# Tuning a nanobody against a BFN domain, one mutation at a time

The target is a BFN domain-containing protein from Verrucomicrobiota, or possibly one domain of it: MSKPVEQIFVRAIIPTSAGVAVFVGNVEKVFVIYVDPSVGSAINMFLNGTAKERPLTHDLMALILASLGAKVDRVVINDLKSGTYFGRLILTAENELQQRKIIELDARPSDCIALACQQKAPIYVSREVWDEVEDMSDVLASMQQQQQEQSGDDEEED

The starting binder is a nanobody (VHH): QVQLQESGGGLVQPGGSLRLSCAASGSISNFAFIGWYRQVPGKERELVATIYSADKTSFADSARGRFTISRGNAKNTVYLQMNNLKPEDTAVYYCWSLGLGKPGSSTWGQGTQVTVSS

Co-folded model of the target and the binder:
Amino acid sequence: MSKPVEQIFVRAIIPTSAGVAVFVGNVEKVFVIYVDPSVGSAINMFLNGTAKERPLTHDLMALILASLGAKVDRVVINDLKSGTYFGRLILTAENELQQRKIIELDARPSDCIALACQQKAPIYVSREVWDEVEDMSDVLASMQQQQQEQSGDDEEED
Amino acid sequence: QVQLQESGGGLVQPGGSLRLSCAASGSISNFAFIGWYRQVPGKERELVATIYSADKTSFADSARGRFTISRGNAKNTVYLQMNNLKPEDTAVYYCWSLGLGKPGSSTWGQGTQVTVSS
């Protein structure tokens, strides 16, 4: 029996004229989710640890969660309808009596990915979505090779 | 709904050149990824070239150095210039885009045949 989800990782973030393309996947397959430029910038900042434009919203979300004893446990890209992806944010929270609960929220995939990257939580895709998405591994590989070629007078490292 | 239409395929001798055109049926000023795949009967489609981030380009190994890809400016056209063609380049060439329509969706053209006969 196949697993209900696949674990995926952010593989690249490419600004485009149509939005920011976030390449997500694993060694088996890579697919693309378009996000708003502001959230794309936030994802890039969290992955690289570099602050050019600080995303106030996701930082505030993290502070709110921490103040309530909650954390991001995982996120799931759980549906794809008419070219639109849907996300689920899964939190764990512990109250002052040390009772734990799991909270599941519908959220934009872009925000799910941003929070997961910020808090180093795993990102999953449902089997249904994984089986439906088009594989873009070749596109990603060609871009990575092209970048290598453009730095390409390096018989040694730069 | 934007549609892609290829043209410029045909029969060419080895070492020759062809220029493929891809026209979008609607106005496109920018697009996320647009490019070319090719397919030999009985095989999976193979990436050839992509143009993205306005003017950045990338190529599959089989095309690098021989093919170039460019935009048709304020029109809605992308070109694939294929030089030094080989019999191995014989295939149906498809214009393809990701993000031209709804996010996360590919748009494919109908294909144009390129035949390099020796």

Residues are numbered sequentially along each chain, not by an antibody scheme. The site on the target spans strands carrying Ile14, Thr16, Phe23, Val32, Tyr34 and Tyr85, a helical stretch from Asp138 to Glu149, and loops bearing Ser17, Ala18, Gly83, Glu134 and Met136.

The structures here are predictions, and every binding outcome is computed from them rather than measured. Each mutant is compared with its parent, the best design up to that point.

## 1. What does Leu98Pro do?

Leu98, in the binder's CDR3, rests against the target's Val32 and Met136, and its backbone hydrogen-bonds to target Tyr34. With proline here, predicted affinity decreases. Only the Met136 contact remains. Proline has no backbone NH and less reach than leucine, which may explain both losses.

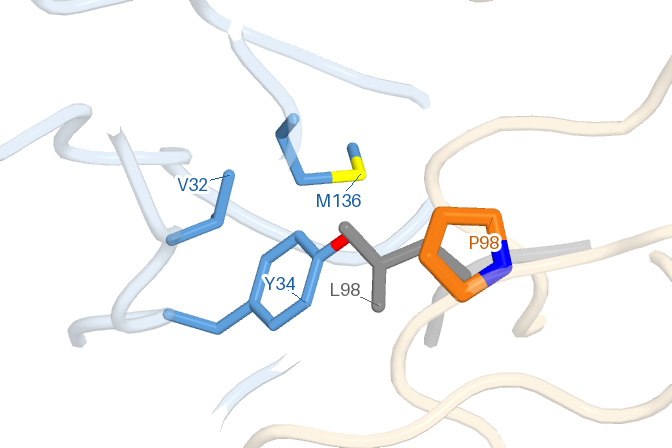
Leu98Pro, with the old side chain in gray, the new one in orange, and target Val32, Tyr34 and Met136 in blue. These views use one predicted model apiece and draw its polar contacts as dashes; some don't hold up in repeat predictions, and the text doesn't count them.

## 2. How does Ser58Asp fare?

Ser58 in CDR2 hydrogen-bonds to Ser142 on the target helix and lies against both it and Met143. Aspartate makes the modelled interaction much weaker. No reliable pose emerges, so we can only suspect that a larger, charged group fits poorly this close to the helix.

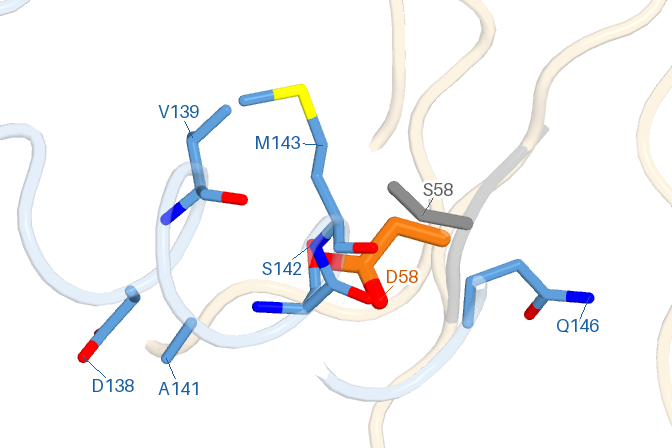
Ser58Asp laid onto the parent's pose, near target Asp138, Val139, Ser142, Met143 and Gln146.

## 3. What happens with Gly104Tyr?

Gly104 in CDR3 only grazes target Val32 and Tyr85. When it becomes tyrosine, predicted affinity decreases sharply, and the binder cannot be placed with confidence. There may be no room for the ring, or the loop may need a backbone shape that glycine adopts more easily.

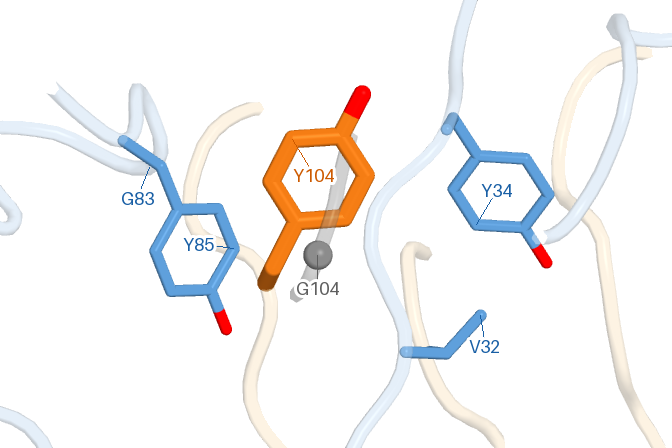
Gly104Tyr with target Val32, Tyr34, Gly83 and Tyr85.

## 4. What comes of Asn30Gln?

This mutation lengthens an amide side chain in CDR1 that brushes target Ser17. Predicted affinity stays about the same. Gln30 skims the target's Ser17 and Ala18, probably too lightly to matter.

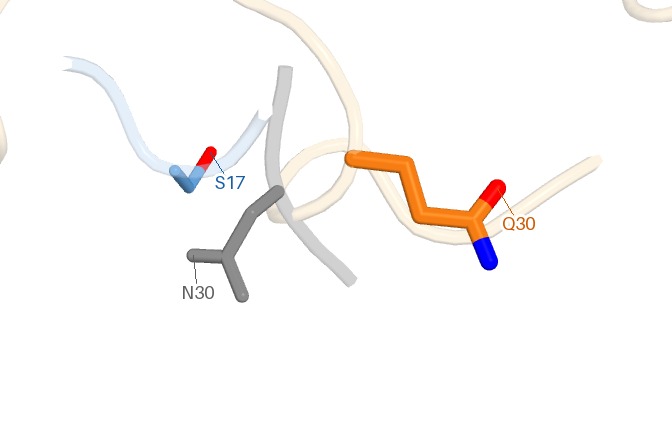
Asn30Gln beside target Ser17.

## 5. How does Phe59Tyr compare?

Phe59 in CDR2 has glancing contact with target Ser142 and Gln146. Adding a hydroxyl to its ring leaves the modelled interaction essentially unchanged. Tyr59 just reaches Ser142, and the new group appears to find no partner on the target.

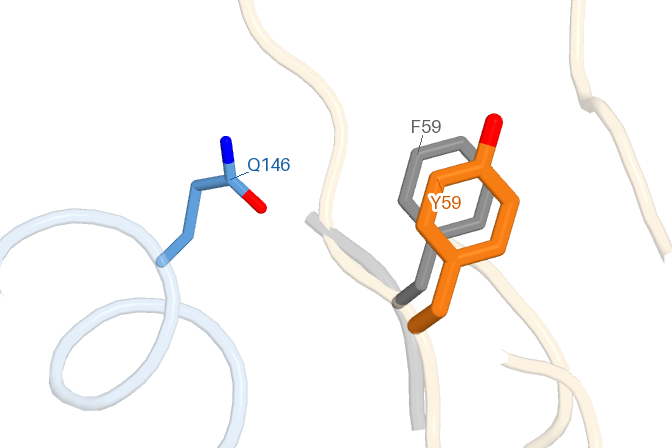
Phe59Tyr beside target Gln146.

## 6. What about Asn30Val?

Here a branched, nonpolar side chain replaces the CDR1 amide that brushes target Ser17. Predicted affinity holds roughly level. Val30 makes no consistent target contact, and the binder's Phe31 loses its backbone hydrogen bond to Ser17, suggesting that this bond contributes little.

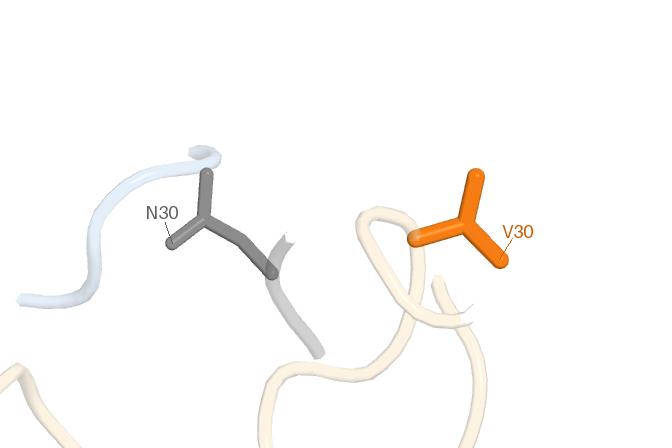
Asn30Val, with the parent laid onto the mutant's pose and no target residue close enough to draw.

## 7. What does Leu98Ala do?

Alanine trims to a methyl group the CDR3 side chain that meets target Val32 and Met136. The modelled interaction gets far weaker, with no dependable pose. Position 98 probably needs enough bulk to fill the space beside Met136.

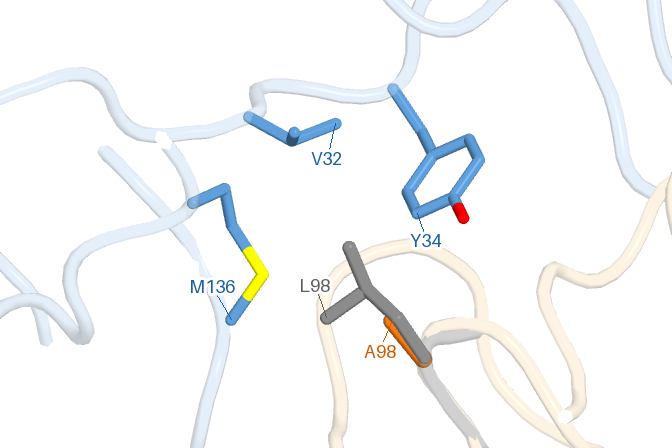
Leu98Ala laid onto the parent's pose, with target Val32, Tyr34 and Met136.

## 8. How does Gly99Val fare?

Gly99 in CDR3 lies just within reach of target Tyr34. Valine brings no real change in predicted affinity. It makes no steady contact with the target, so the added side chain probably points away from the interface.

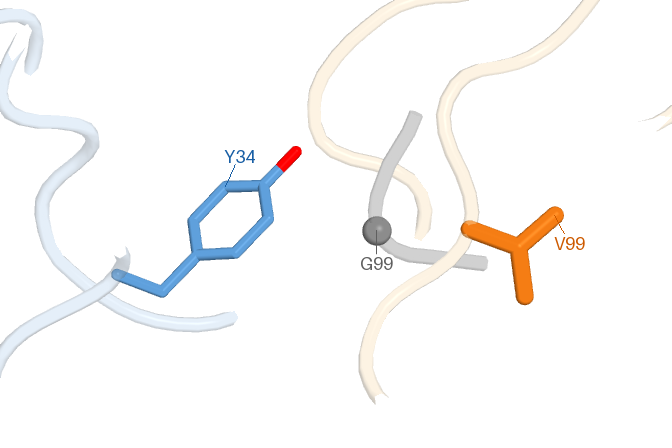
Gly99Val beside target Tyr34.

## 9. What happens with Leu98Ser?

Serine puts a small polar group where the binder's leucine contacts target Val32 and Met136. Predicted affinity decreases steeply, and the pose becomes uncertain. As with alanine, lost bulk is the likely cause, and a hydroxyl on so short a side chain does not seem to compensate.

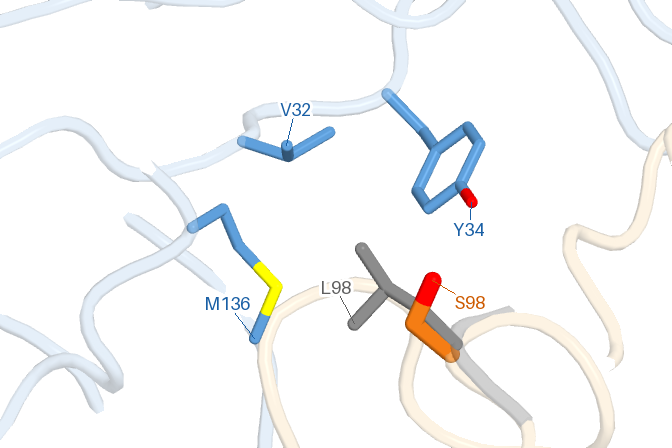
Leu98Ser laid onto the parent's pose, with target Val32, Tyr34 and Met136.

## 10. What comes of Asn30Pro?

The binder's Asn30, in light contact with target Ser17, now becomes proline. The modelled interaction gets much weaker, leaving no trustworthy pose. Since glutamine and valine are tolerated, the trouble probably lies in the backbone, where proline's ring could distort CDR1.

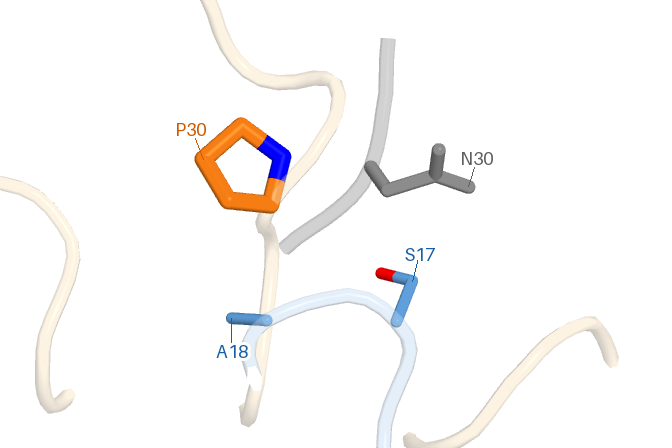
Asn30Pro with target Ser17 and Ala18.

## 11. How does Pro103Ala compare?

Pro103 in CDR3 makes only faint contact with target Gly83. With alanine, predicted affinity increases, and this mutant becomes the parent.

Ala103 settles against target Gly83 and Tyr85, and its backbone hydrogen-bonds to both Tyr85 and the backbone of Gly83. Removing proline frees an NH and relaxes the loop, which plausibly allows this pairing. The gain apparently outweighs two losses: the bond from binder Ser53 to the backbone of target Pro15, and the contact of binder Trp96 with target Met136.

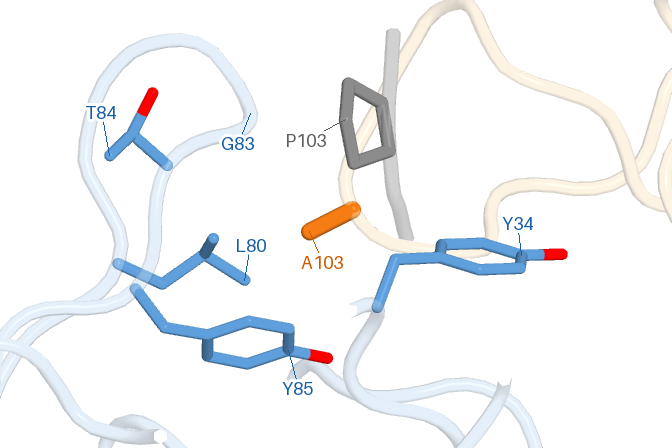
Pro103Ala with target Tyr34, Leu80, Gly83, Thr84 and Tyr85.

## 12. What does Leu98Ala do alongside Ala103?

In the new parent, Leu98 still touches target Val32 and Met136 and bonds through its backbone to Tyr34. Shortening it again decreases predicted affinity greatly, with no convincing pose. The contacts at binder position 103 seemingly cannot stand in for bulk at 98.

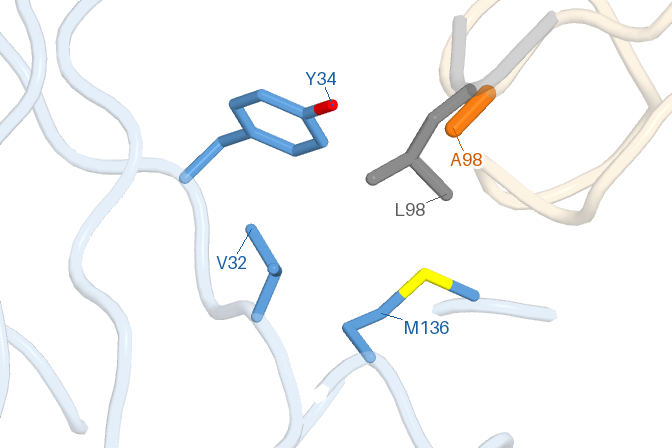
Leu98Ala laid onto the Ala103 parent's pose, with target Val32, Tyr34 and Met136.

## 13. What about Ser106Thr?

Ser106 in CDR3 hydrogen-bonds to target Glu134 through both its backbone and its side chain. Threonine adds a methyl group, and the modelled interaction gets weaker.

Thr106 keeps the side-chain bond and presses against Glu134, but the backbone bond disappears, as does the packing of binder Ala103 against target Gly83. The methyl may nudge CDR3 out of position, at a cost that is not repaid when binder Ser53 and Trp96 regain their earlier contacts.

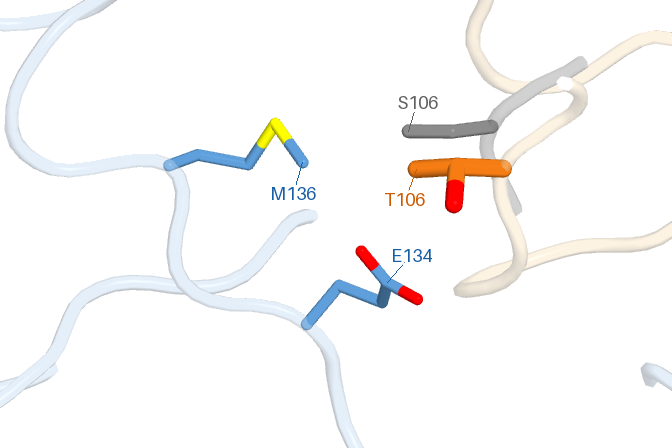
Ser106Thr with target Glu134 and Met136.

## 14. How does Ser58Asp fare alongside Ala103?

The parent's Ser58 retains its hydrogen bond to target Ser142 and its contact with Met143. Aspartate once more causes a large decrease in predicted affinity.

This time there is a pose to inspect. Asp58 lies against target Met143 and Gln146 but has let go of Ser142. Binder Leu100 also loses target Ala18, although binder Ser53 recovers its bond to target Pro15. The likely cost is trading a well-placed hydroxyl for a charge with no partner.

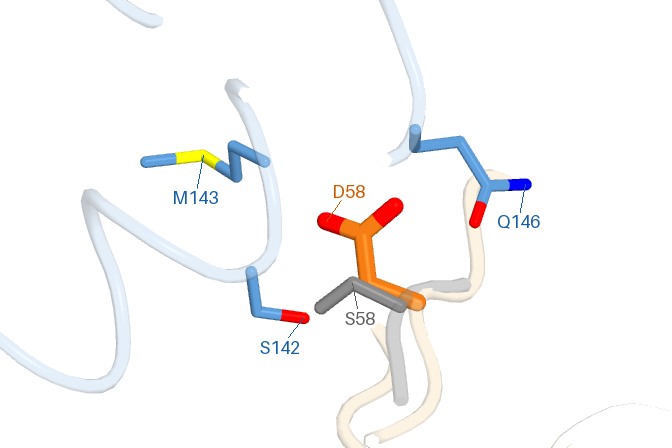
Ser58Asp with target Ser142, Met143 and Gln146.

## 15. What happens with Leu100Pro?

Leu100 in CDR3 leans on target Ala18. Proline makes the modelled interaction stronger, and it is carried forward with Ala103.

Pro100 keeps the Ala18 contact. Elsewhere, binder Ser53 bonds to the backbone of target Pro15, and framework Arg64 reaches target Glu149. The local contacts do not explain the gain, but proline may stiffen CDR3 in a shape that suits the site.

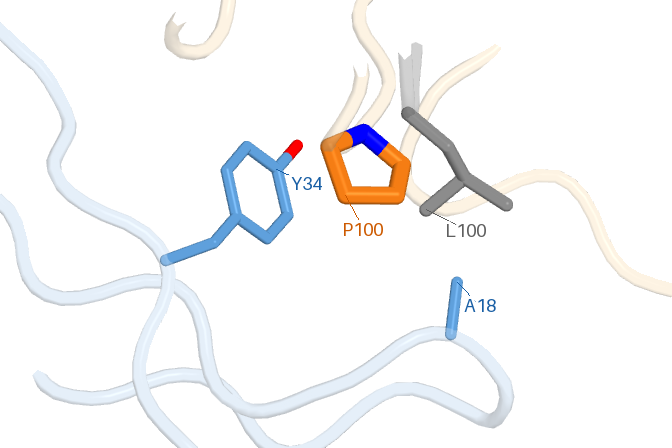
Leu100Pro with target Ala18 and Tyr34.

## 16. What comes of Leu98His?

Histidine brings a polar ring to the CDR3 position where leucine touches target Val32 and Met136 and makes a backbone bond to Tyr34. Predicted affinity increases, so His98 joins Pro100 and Ala103 in the parent.

His98 gives up Val32 and the backbone bond, but it keeps Met136, and its side chain both rests against Tyr34 and hydrogen-bonds to it. Binder Trp96 regains target Met136, while binder Phe33 trades target Ile14 for Thr16. Histidine seems to supply the reach that proline, alanine and serine lack, along with a polar partner for the tyrosine.

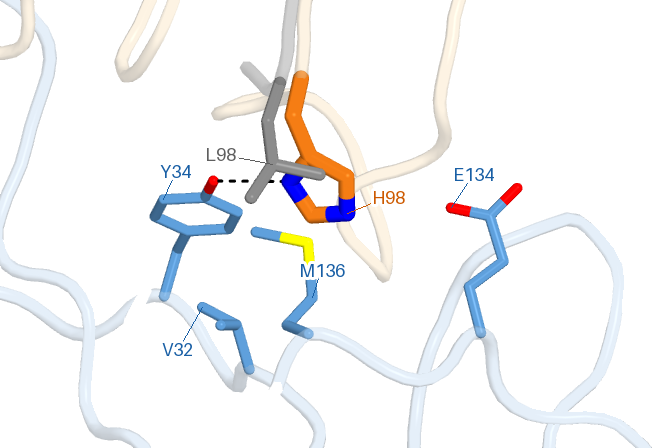
Leu98His with target Val32, Tyr34, Glu134 and Met136.

## 17. How does Ala32Gln compare?

Ala32 in CDR1 sits against target Thr16 and Tyr34. With glutamine, the modelled interaction is about as strong as before, and the parent stays.

Gln32 keeps both contacts and adds target Ala18. Binder Thr57 gains a backbone hydrogen bond to target Gln146, and binder Lys102 forms a salt bridge with target Asp36. However, binder Pro100 loses target Ala18 and Tyr34, and framework Leu47 loses target Val139, so the changes may simply cancel.

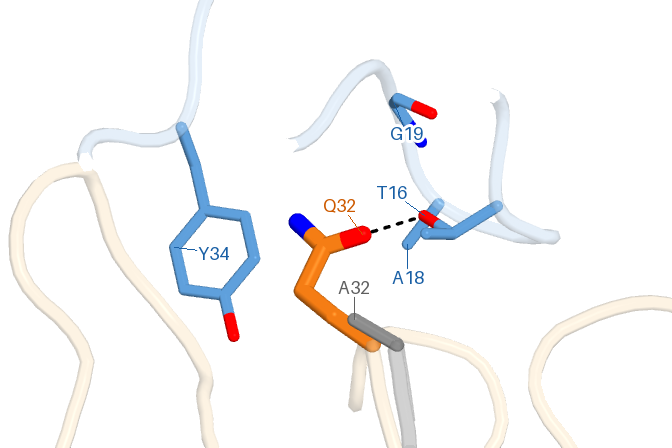
Ala32Gln with target Thr16, Ala18, Gly19 and Tyr34.

## 18. What does Phe31Tyr do?

Phe31 in CDR1 only skirts target Ser17 and Ala18 in this parent. Predicted affinity hardly moves with tyrosine. The same light contacts persist, suggesting that the hydroxyl has little to engage.

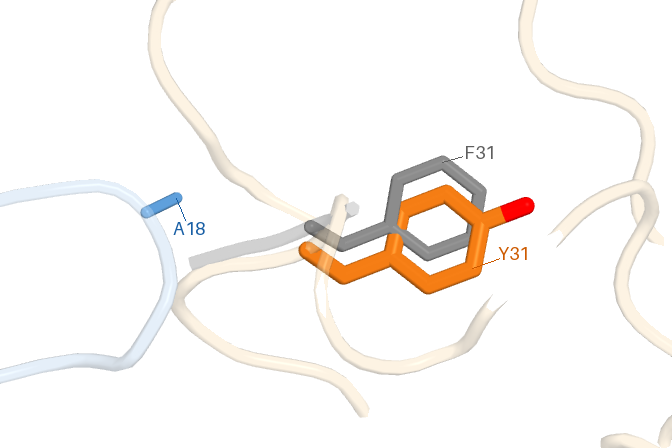
Phe31Tyr beside target Ala18.

## The resulting design

The best design combines Leu98His, Leu100Pro and Pro103Ala: QVQLQESGGGLVQPGGSLRLSCAASGSISNFAFIGWYRQVPGKERELVATIYSADKTSFADSARGRFTISRGNAKNTVYLQMNNLKPEDTAVYYCWSHGPGKAGSSTWGQGTQVTVSS

All three mutations lie in CDR3. The interface is modelled with confidence, and predicted affinity is far higher than at the start.

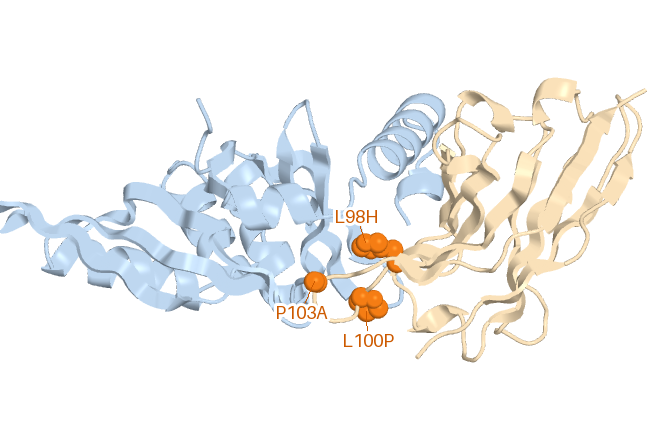
The whole final complex, with the target in pale blue, the binder in pale orange and the side chains that differ from the start as orange spheres.

## What this target wants from a binder

The predictions favor a CDR3 with a sizeable side chain at position 98, ideally one like histidine that can touch target Met136 while hydrogen-bonding to Tyr34. They prefer proline at 100, against target Ala18, but alanine at 103, where the backbone pairs with target Gly83. Serine, small and able to hydrogen-bond, is favored at 106, facing target Glu134, and at CDR2 position 58, facing target Ser142.

Aromatic residues supply much of the modelled packing, though none of the following is tested by mutation. Binder Phe33 spans the target's strands and helix, touching Phe23, Tyr34, Val139 and Met143 among others. Binder Tyr52 covers target Ile14 and Met143, and binder Trp96 covers target Met136 and Val139.

The predictions disfavor small residues or proline at binder position 98, aspartate at 58, tyrosine at 104, threonine at 106 and proline at 30. The other substitutions tried at the fringe, at 30, 31, 59 and 99, leave predicted affinity about where it was.